Scientist: A lysine on a strand of the target, an M91 family zinc metallopeptidase from Streptomyces, sits between loop residues and a hydrophobic patch. The binder facing it is a nanobody, numbered sequentially like the target.

Target: MGNARTLRISVGLAVLTTLSSVGLITGTAPSAQALISVSPQASSAFGKCMKNYRAEDESGDPLNIVRYLEFNPHNVKIVLNNGAPQDPGDSFTRPADDDWADAQNGSGTDSVIAWNSTDTRPMSDGPRRDPCAQLYHEMAHALDMARGTLNLHWCRGAPRIQTDEVVAVFAENAYRSYRNLPTRTAYGTESGPAKLPDSVDDC

Starting nanobody: QVQLVESGGGLVQAEGSLRLSCLVSGDPDDMNDIGWYRQAPGKQREFVARIINDDRKFYADSVRGRFTISKDNSKKTLYLQMGSLQPEDTAVYYCRLLDWRAYWGQGTQVTVSS

This is the structural model for those sequences.
């Protein structure tokens, strides 16, 4: 309804036409810091991932997710959810005000990422977790929430996986490929791993 | 549990000043994303000012140059210094902390008379 139009054409119409690439560059702080707030306990691990994402040539943010979060008026807060060695935490993203409607209807909303910054556990049918790849996955959710484009329907080409998770795993895989990490071919479900579709467009 | 309590609102004449405070209690993980919002009668709640981490401050265009946000982590208190107040600044002012979720205060009324 509004976020995709705003981000691609209308928000930046005057800025994009006159300052499209320059506006993006000049709109960031000198260190290219995202407008992402982070708890103190996550700050060091987040900084390591951000060095990867925000390399000056922008190669570490292959889908521009971090850059788009900086343009979007909705904020993202990262909190640490490492848990304990015998009971490690999971990473997930939620709307900050529990406003799942605004996450889906084009209005957009702020989000909170709970992030396990040390998670290297194997996945059930995939490669070992990587904390920065996982954070990029969660940032894809946060971007959909910020745009109001979160899609919780089952993916038509992969009917045991919700579309938002297909989108996020494809974002994660773009980062994994750029970093020469093994990519995911499946997504874990309650009934076992489900094969990813060939493309997000198959949803 | 995390609670936010605003204070410092009241009636003030145009061009006057007020200082709002927001006391954060309970055990939030941090105060690294905390700010002020306001809602005038019959209008949607709108952003006023936000401080991220300890140093990045953001302001709505309507208040930039007139309002200053600050915080004191040791007192767990967020402040909004409001100067050059206008009748259009009349609203209920809310404190908001973004932590594991958004936490909101009950609000404090600011009324600017002409």
């Amino acid at each position: 309804m509004g976020n995709a139009r705003t981000l691609r054409i209308s928000v930046g119409l005057a800025v994009l036409t006159t300052l499209s690439s320059v506006g993006l560059i000049t709109g960031t702080a000198p260190s290219a810091q995202a407008l992402i707030s982070v708890s103190p306990q996550a700050s060091s691990a987040f900084g390591k991932c951000m060095k990867n994402y925000r390399a000056e040539d922008e190669s570490g943010d292959p889908l521009n997710i971090v850059r788009y979060l900086e343009f979007n008026p909705h904020n993202v807060k990262i909190v640490l959810n490492n848990g304990a060695p015998q009971d490690p935490g999971d990473s997930f993203t939620r709307p900050a005000d529990d406003d799942w409607a605004d996450a889906q209807n084009g209005s957009g909303t702020d989000s909170v990422i709970a992030w396990n910054s040390t998670d290297t556990r194997p996945m059930s049918d995939g490669p070992r977790r990587d904390p920065c790849a996982q954070l990029y996955h969660e940032m894809a959710h946060a971007l959909d929430m910020a745009r109001g484009t979160l899609n919780l329907h089952w993916c038509r080409g992969a009917p045991r996986i919700q579309t938002d998770e297909v989108v996020a795993v494809f974002a994660e895989n773009a980062y994994r490929s750029y970093r020469n990490l093994p990519t995911r071919t499946a997504y874990g479900t309650e009934s076992g791993p489900a094969k990813l579709p060939d493309s997000v467009d198959d949803c | 549990q995390v609670q936010l309590v605003e204070s410092g609102g009241g009636l003030v004449q145009a061009e006057g000043s007020l200082r709002l405070s927001c006391l954060v209690s309970g055990d939030p993980d941090d105060m690294n994303d905390i700010g002020w919002y306001r809602q005038a009668p019959g209008k949607q709640r709108e952003f006023v000012a936000r401080i991220i981490n300890d140093d990045r401050k953001f302001y709505a265009d309507s208040v930039r140059g007139r309002f200053t946000i600050s915080k004191d982590n040791s007192k767990k208190t967020l402040y909004l210094q409001m100067g050059s107040l206008q009748p259009e600044d009349t609203a209920v002012y809310y404190c908001r902390l973004l932590d594991w979720r958004a936490y909101w205060g009950q609000g404090t009324q600011v009324t600017v008379s002409s």

Colleague: That is the target's Lys77. However believable they look, the structures and binding outcomes here are all computed, with nothing measured. Each step is compared with the parent sequence, the best design so far.

Scientist: Aspartate 33 to phenylalanine with isoleucine 52 to lysine: keep or toss?

Colleague: Toss; predicted binding worsens sharply. In the binder, CDR1's Asp33 hydrogen-bonds to target Ser37 and Asn75, while CDR2's Ile52 rests against Ser37. The variant has no reliable placement. Losing those hydrogen bonds or crowding a charge against the loop could each hurt, and this step cannot separate them.

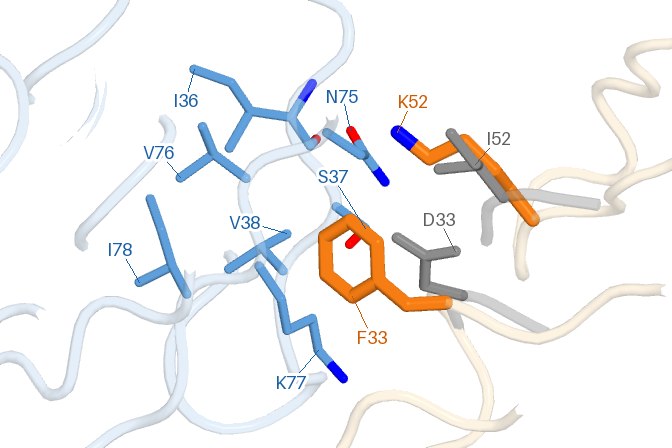
Aspartate 33 to phenylalanine and isoleucine 52 to lysine, overlaid on the parent pose near target Ser37 and Asn75, with old side chains gray, new ones orange and target residues blue. Here and below, any dashes link polar atoms that lie close in one sampled model; the text goes by what most predictions agree on, which may be fewer bonds.

Scientist: Arginine 56 to threonine: good idea or bad idea?

Colleague: Bad idea; modelled binding drops steeply. This CDR2 arginine only grazes the target loop at Gln33, Ala34 and Leu35, yet with threonine the binder finds no convincing position. Such faint contacts don't explain the loss.

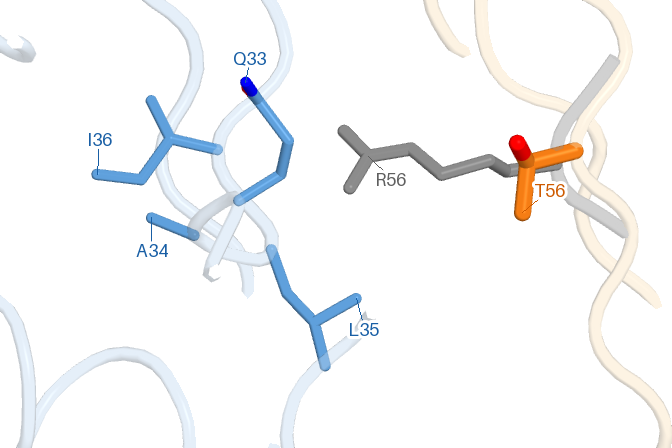
Arginine 56 to threonine, overlaid on the parent pose beside target Gln33, Ala34 and Leu35.

Scientist: What is the expected effect of phenylalanine 58 to asparagine?

Colleague: It is expected to enhance binding, so it enters the parent sequence. The CDR2 phenylalanine lies against target Leu35, whereas asparagine makes no lasting contact. Elsewhere, binder Asn53 gains a hydrogen bond to the target's Ile36 backbone and contact with Ser37, and binder Trp104 settles against target Asp97. Removing the ring may let CDR2 sit closer to the loop.

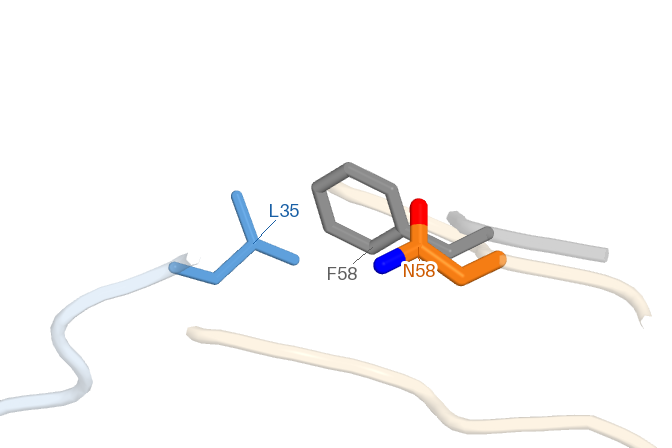
Phenylalanine 58 to asparagine, with target Leu35.

Scientist: Is the binder worse than the parent sequence after arginine 56 to isoleucine?

Colleague: Yes, it is predicted to bind far worse. In this parent sequence the arginine leans on target Leu35; isoleucine meets Gln33 and Ala34 instead. The shorter, branched side chain may sit differently against the loop, though that hardly accounts for so large a drop.

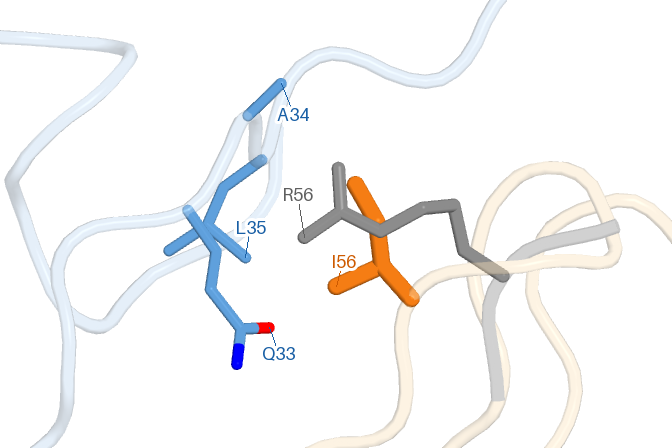
Arginine 56 to isoleucine, with target Gln33, Ala34 and Leu35.

Scientist: Isoleucine 52 to proline: keep or toss?

Colleague: Toss; computed binding is much weaker. The isoleucine now fits against both Leu35 and Ser37 of the target, and the proline variant has no dependable pose. Proline offers less reach and restricts the backbone, so it probably loses that fit and may distort CDR2.

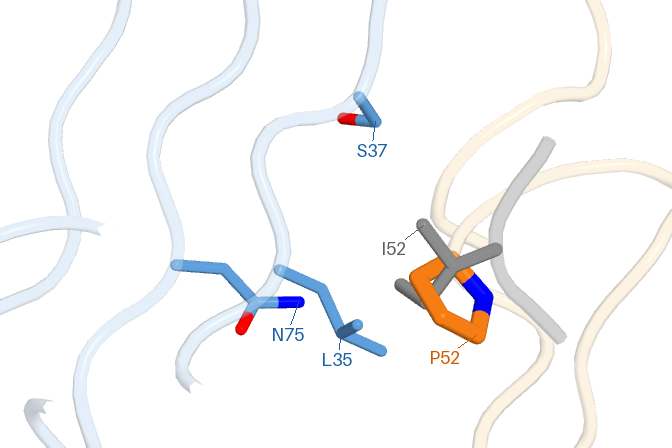
Isoleucine 52 to proline, overlaid on the parent pose near target Leu35, Ser37 and Asn75.

Scientist: Is aspartate 30 to isoleucine a good idea?

Colleague: A bad one; predicted affinity plunges. This CDR1 aspartate forms a salt bridge with target Lys77 and nestles against Ser39 and Pro40. With isoleucine, the complex is too uncertain to read. A hydrocarbon side chain cannot pair with the lysine's charge, which is the likely cost.

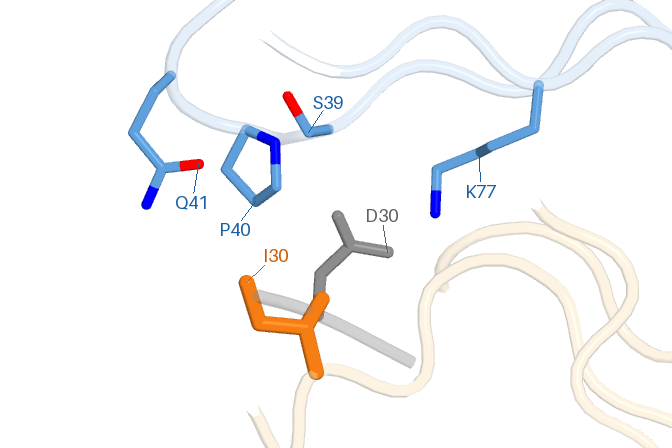
Aspartate 30 to isoleucine, overlaid on the parent pose near target Ser39, Pro40 and Lys77.

Scientist: Briefly, what should leucine 98 to tyrosine do?

Colleague: It is expected to diminish binding greatly. Leu98, in the binder's CDR3, tucks among target Lys77, Ala96 and Val112 and makes a backbone hydrogen bond with Lys77. No trustworthy pose emerges for tyrosine. Its long, rigid ring is probably too large for the space and could pull the backbones apart.

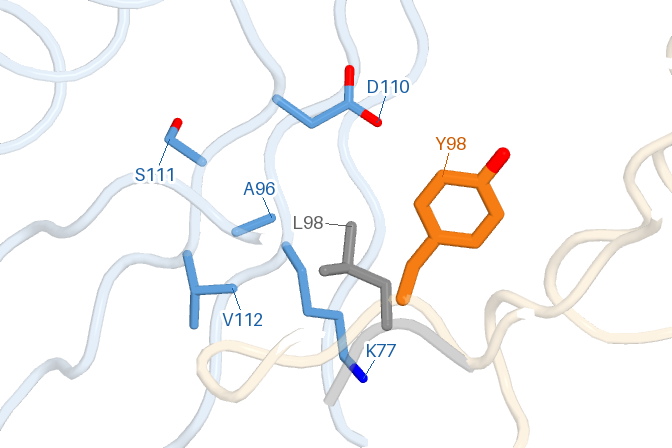
Leucine 98 to tyrosine, overlaid on the parent pose among target Lys77, Ala96 and Val112.

Scientist: Does arginine 56 to leucine make a worse binder?

Colleague: Yes, far worse in the prediction. Leucine keeps the arginine's contact with target Leu35 and adds Ala34, so the contacts don't explain it. Every lone replacement here so far removes a positive charge, which might matter to the binder's own loop.

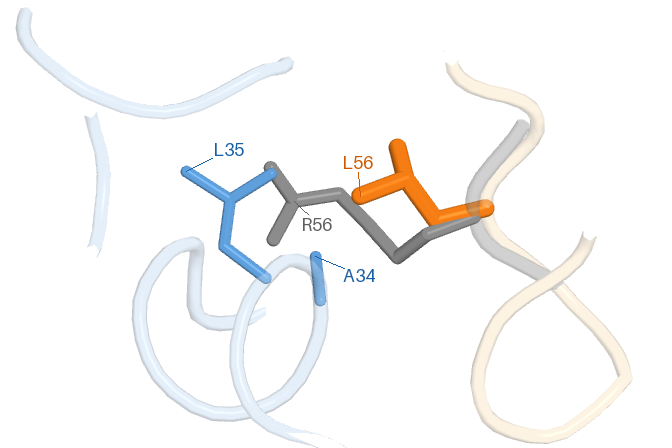
Arginine 56 to leucine beside target Ala34 and Leu35, with the old binder overlaid on the new pose.

Scientist: Aspartate 99 to tyrosine: keep or toss?

Colleague: Keep; predicted binding improves, and the parent sequence takes it on. This CDR3 position trades a salt bridge with target Lys77 for packing against Val79. Binder Asp30 still pairs with the lysine and gains a hydrogen bond to Ser39, while binder Arg101 regains a salt bridge with target Asp98. With the lysine already partnered, covering the hydrophobic valine seems worth more than another charge pair.

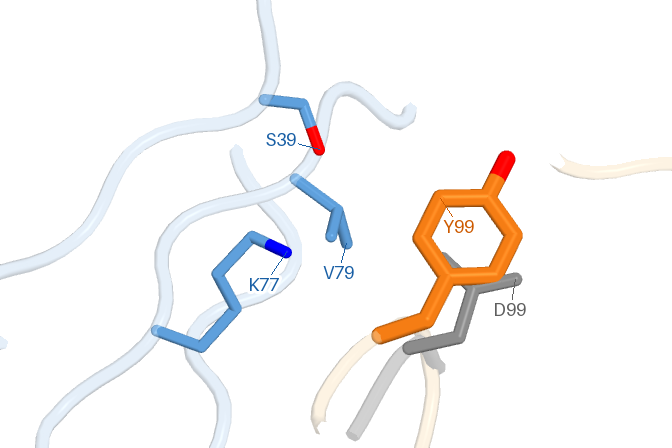
Aspartate 99 to tyrosine, with target Ser39, Lys77 and Val79.

Scientist: Tryptophan 100 to valine plus arginine 101 to asparagine: good idea or bad?

Colleague: Bad; modelled binding falls a long way. In CDR3, the tryptophan spreads across target Val79, Asn81 and Ala114. The arginine pairs with target Asp98, despite lying near the like-charged Arg94. The variant cannot be placed with confidence. Valine would cover much less surface and asparagine cannot form a salt bridge, but their shares of the loss are unknown.

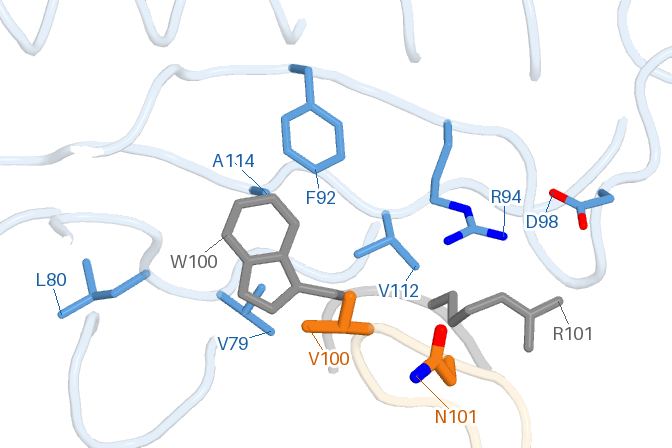
Tryptophan 100 to valine and arginine 101 to asparagine, with target Val79, Arg94, Asp98 and Ala114.

Scientist: What do you expect from aspartate 30 to phenylalanine?

Colleague: A large loss of predicted binding. The aspartate holds target Lys77 by charge and Ser39 by a hydrogen bond, while touching Pro40. Phenylalanine, like isoleucine, yields no settled pose. Hydrophobic bulk apparently cannot stand in for those polar links.

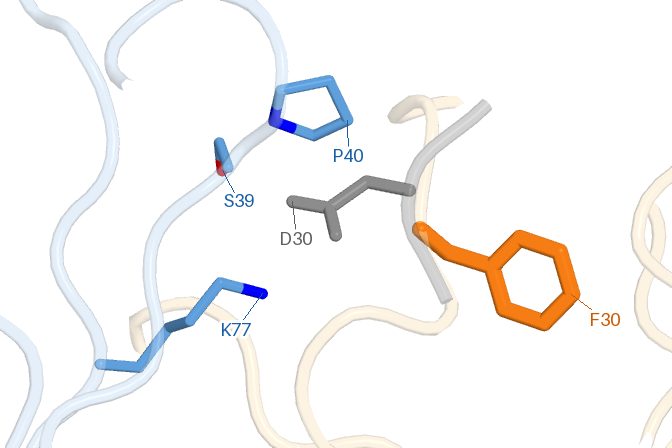
Aspartate 30 to phenylalanine, overlaid on the parent pose near target Ser39, Pro40 and Lys77.

Scientist: Is the binder worse after aspartate 30 to alanine together with arginine 96 to histidine?

Colleague: Yes, it is computed to bind much worse, with no credible pose. Alanine cannot keep the aspartate's links to target Lys77 and Ser39. Arg96, in the binder's CDR3, forms salt bridges with target Asp97 and Asp110, which a shorter, mostly neutral histidine is unlikely to preserve. Either replacement could be responsible.

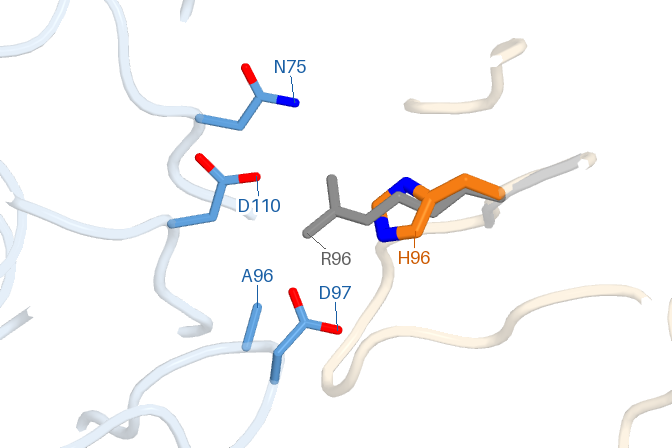
Arginine 96 to histidine, overlaid on the parent pose near target Asp97 and Asp110.

Scientist: Asparagine 32 to aspartate: keep or toss?

Colleague: Toss; predicted binding worsens severely. This CDR1 asparagine hydrogen-bonds to the target's Val38 backbone and touches Pro40, and the variant's position is unresolved. Aspartate has nearly the same shape but cannot donate a hydrogen bond, which may be what that backbone needs. It also adds negative charge between the binder's Asp30 and Asp33.

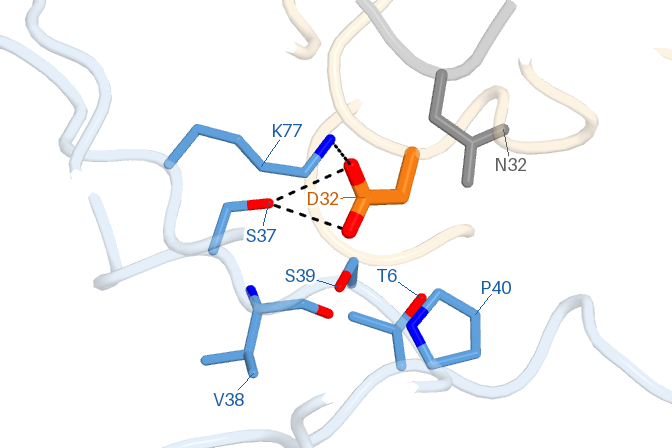
Asparagine 32 to aspartate, with target Val38, Ser39 and Pro40.

Scientist: Tyrosine 99 to tryptophan: good idea or bad idea?

Colleague: Bad idea; expected affinity drops. Both rings lie against target Val79. With tryptophan, binder Asp29 picks up contact with target Gln41, while binder Asp33 stops packing against Ser37. The larger ring may nudge CDR1 out of its preferred fit.

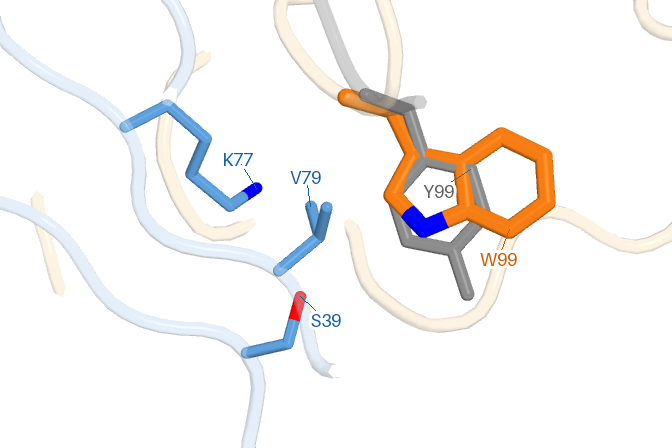
Tyrosine 99 to tryptophan, with target Ser39, Lys77 and Val79.

Scientist: And the expected effect of aspartate 55 to glycine with arginine 56 to isoleucine?

Colleague: The pair is expected to enhance binding, and both are carried forward. Neither old CDR2 residue has a lasting target contact in this parent sequence. Glycine makes none either, but isoleucine rests on target Leu35. Binder Phe47 and Asn58 now meet target Gln33, and binder Arg50 hydrogen-bonds to its backbone, although binder Arg96 loses its salt bridge with Asp97.

Isoleucine alone fares badly in an earlier parent sequence, so context matters. Glycine may let the turn bend to seat it, or removing both opposite charges may be gentler than removing one. Glycine is never tried alone, and position 99 also differs between those steps, so the credit stays uncertain.

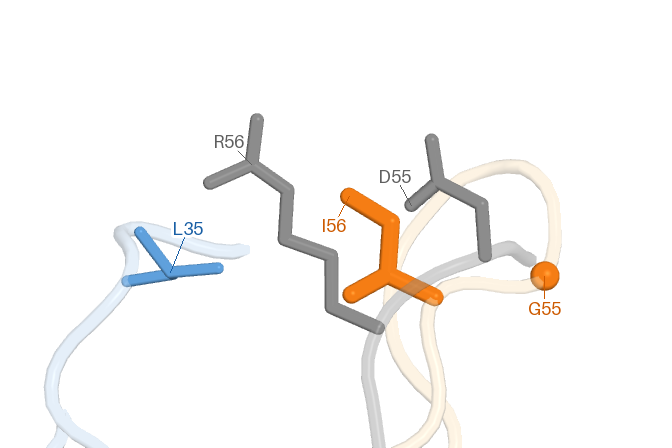
Aspartate 55 to glycine and arginine 56 to isoleucine, with target Leu35.

Scientist: Which design comes out best overall?

Colleague: This last one, carrying Gly55, Ile56, Asn58 and Tyr99. It is predicted to bind far better than the start, with a confidently modelled interface.

Final nanobody: QVQLVESGGGLVQAEGSLRLSCLVSGDPDDMNDIGWYRQAPGKQREFVARIINDGIKNYADSVRGRFTISKDNSKKTLYLQMGSLQPEDTAVYYCRLLYWRAYWGQGTQVTVSS

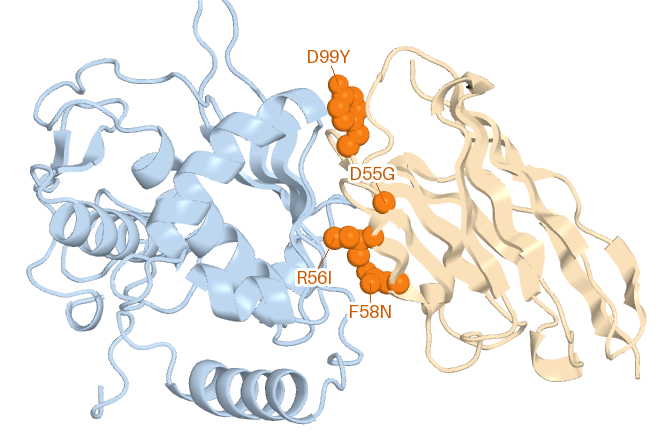
The final complex, with the target pale blue, the binder pale orange and side chains that differ from the start as orange spheres.

Scientist: What does this target want from a binder?

Colleague: The predictions favor polar partners in CDR1: aspartate at 30 for target Lys77 and Ser39, and asparagine at 32 for the Val38 backbone. In CDR3 they favor a compact leucine at 98 by target Val112 and tyrosine at 99 on Val79. In CDR2, isoleucine at 52 suits the loop around target Leu35, asparagine beats phenylalanine at 58, and isoleucine at 56 helps only in the design with Gly55.

The binder's Asp33, Trp100, Arg96 and Arg101 also carry the modelled interface, supplying hydrogen bonding to Ser37, broad hydrophobic cover, and charges for target Asp110 and Asp98, though each is replaced only as part of a pair. The predictions argue against hydrophobic residues at 30, aspartate at 32, proline at 52, larger rings at 98 or 99, and replacing Arg56 on its own.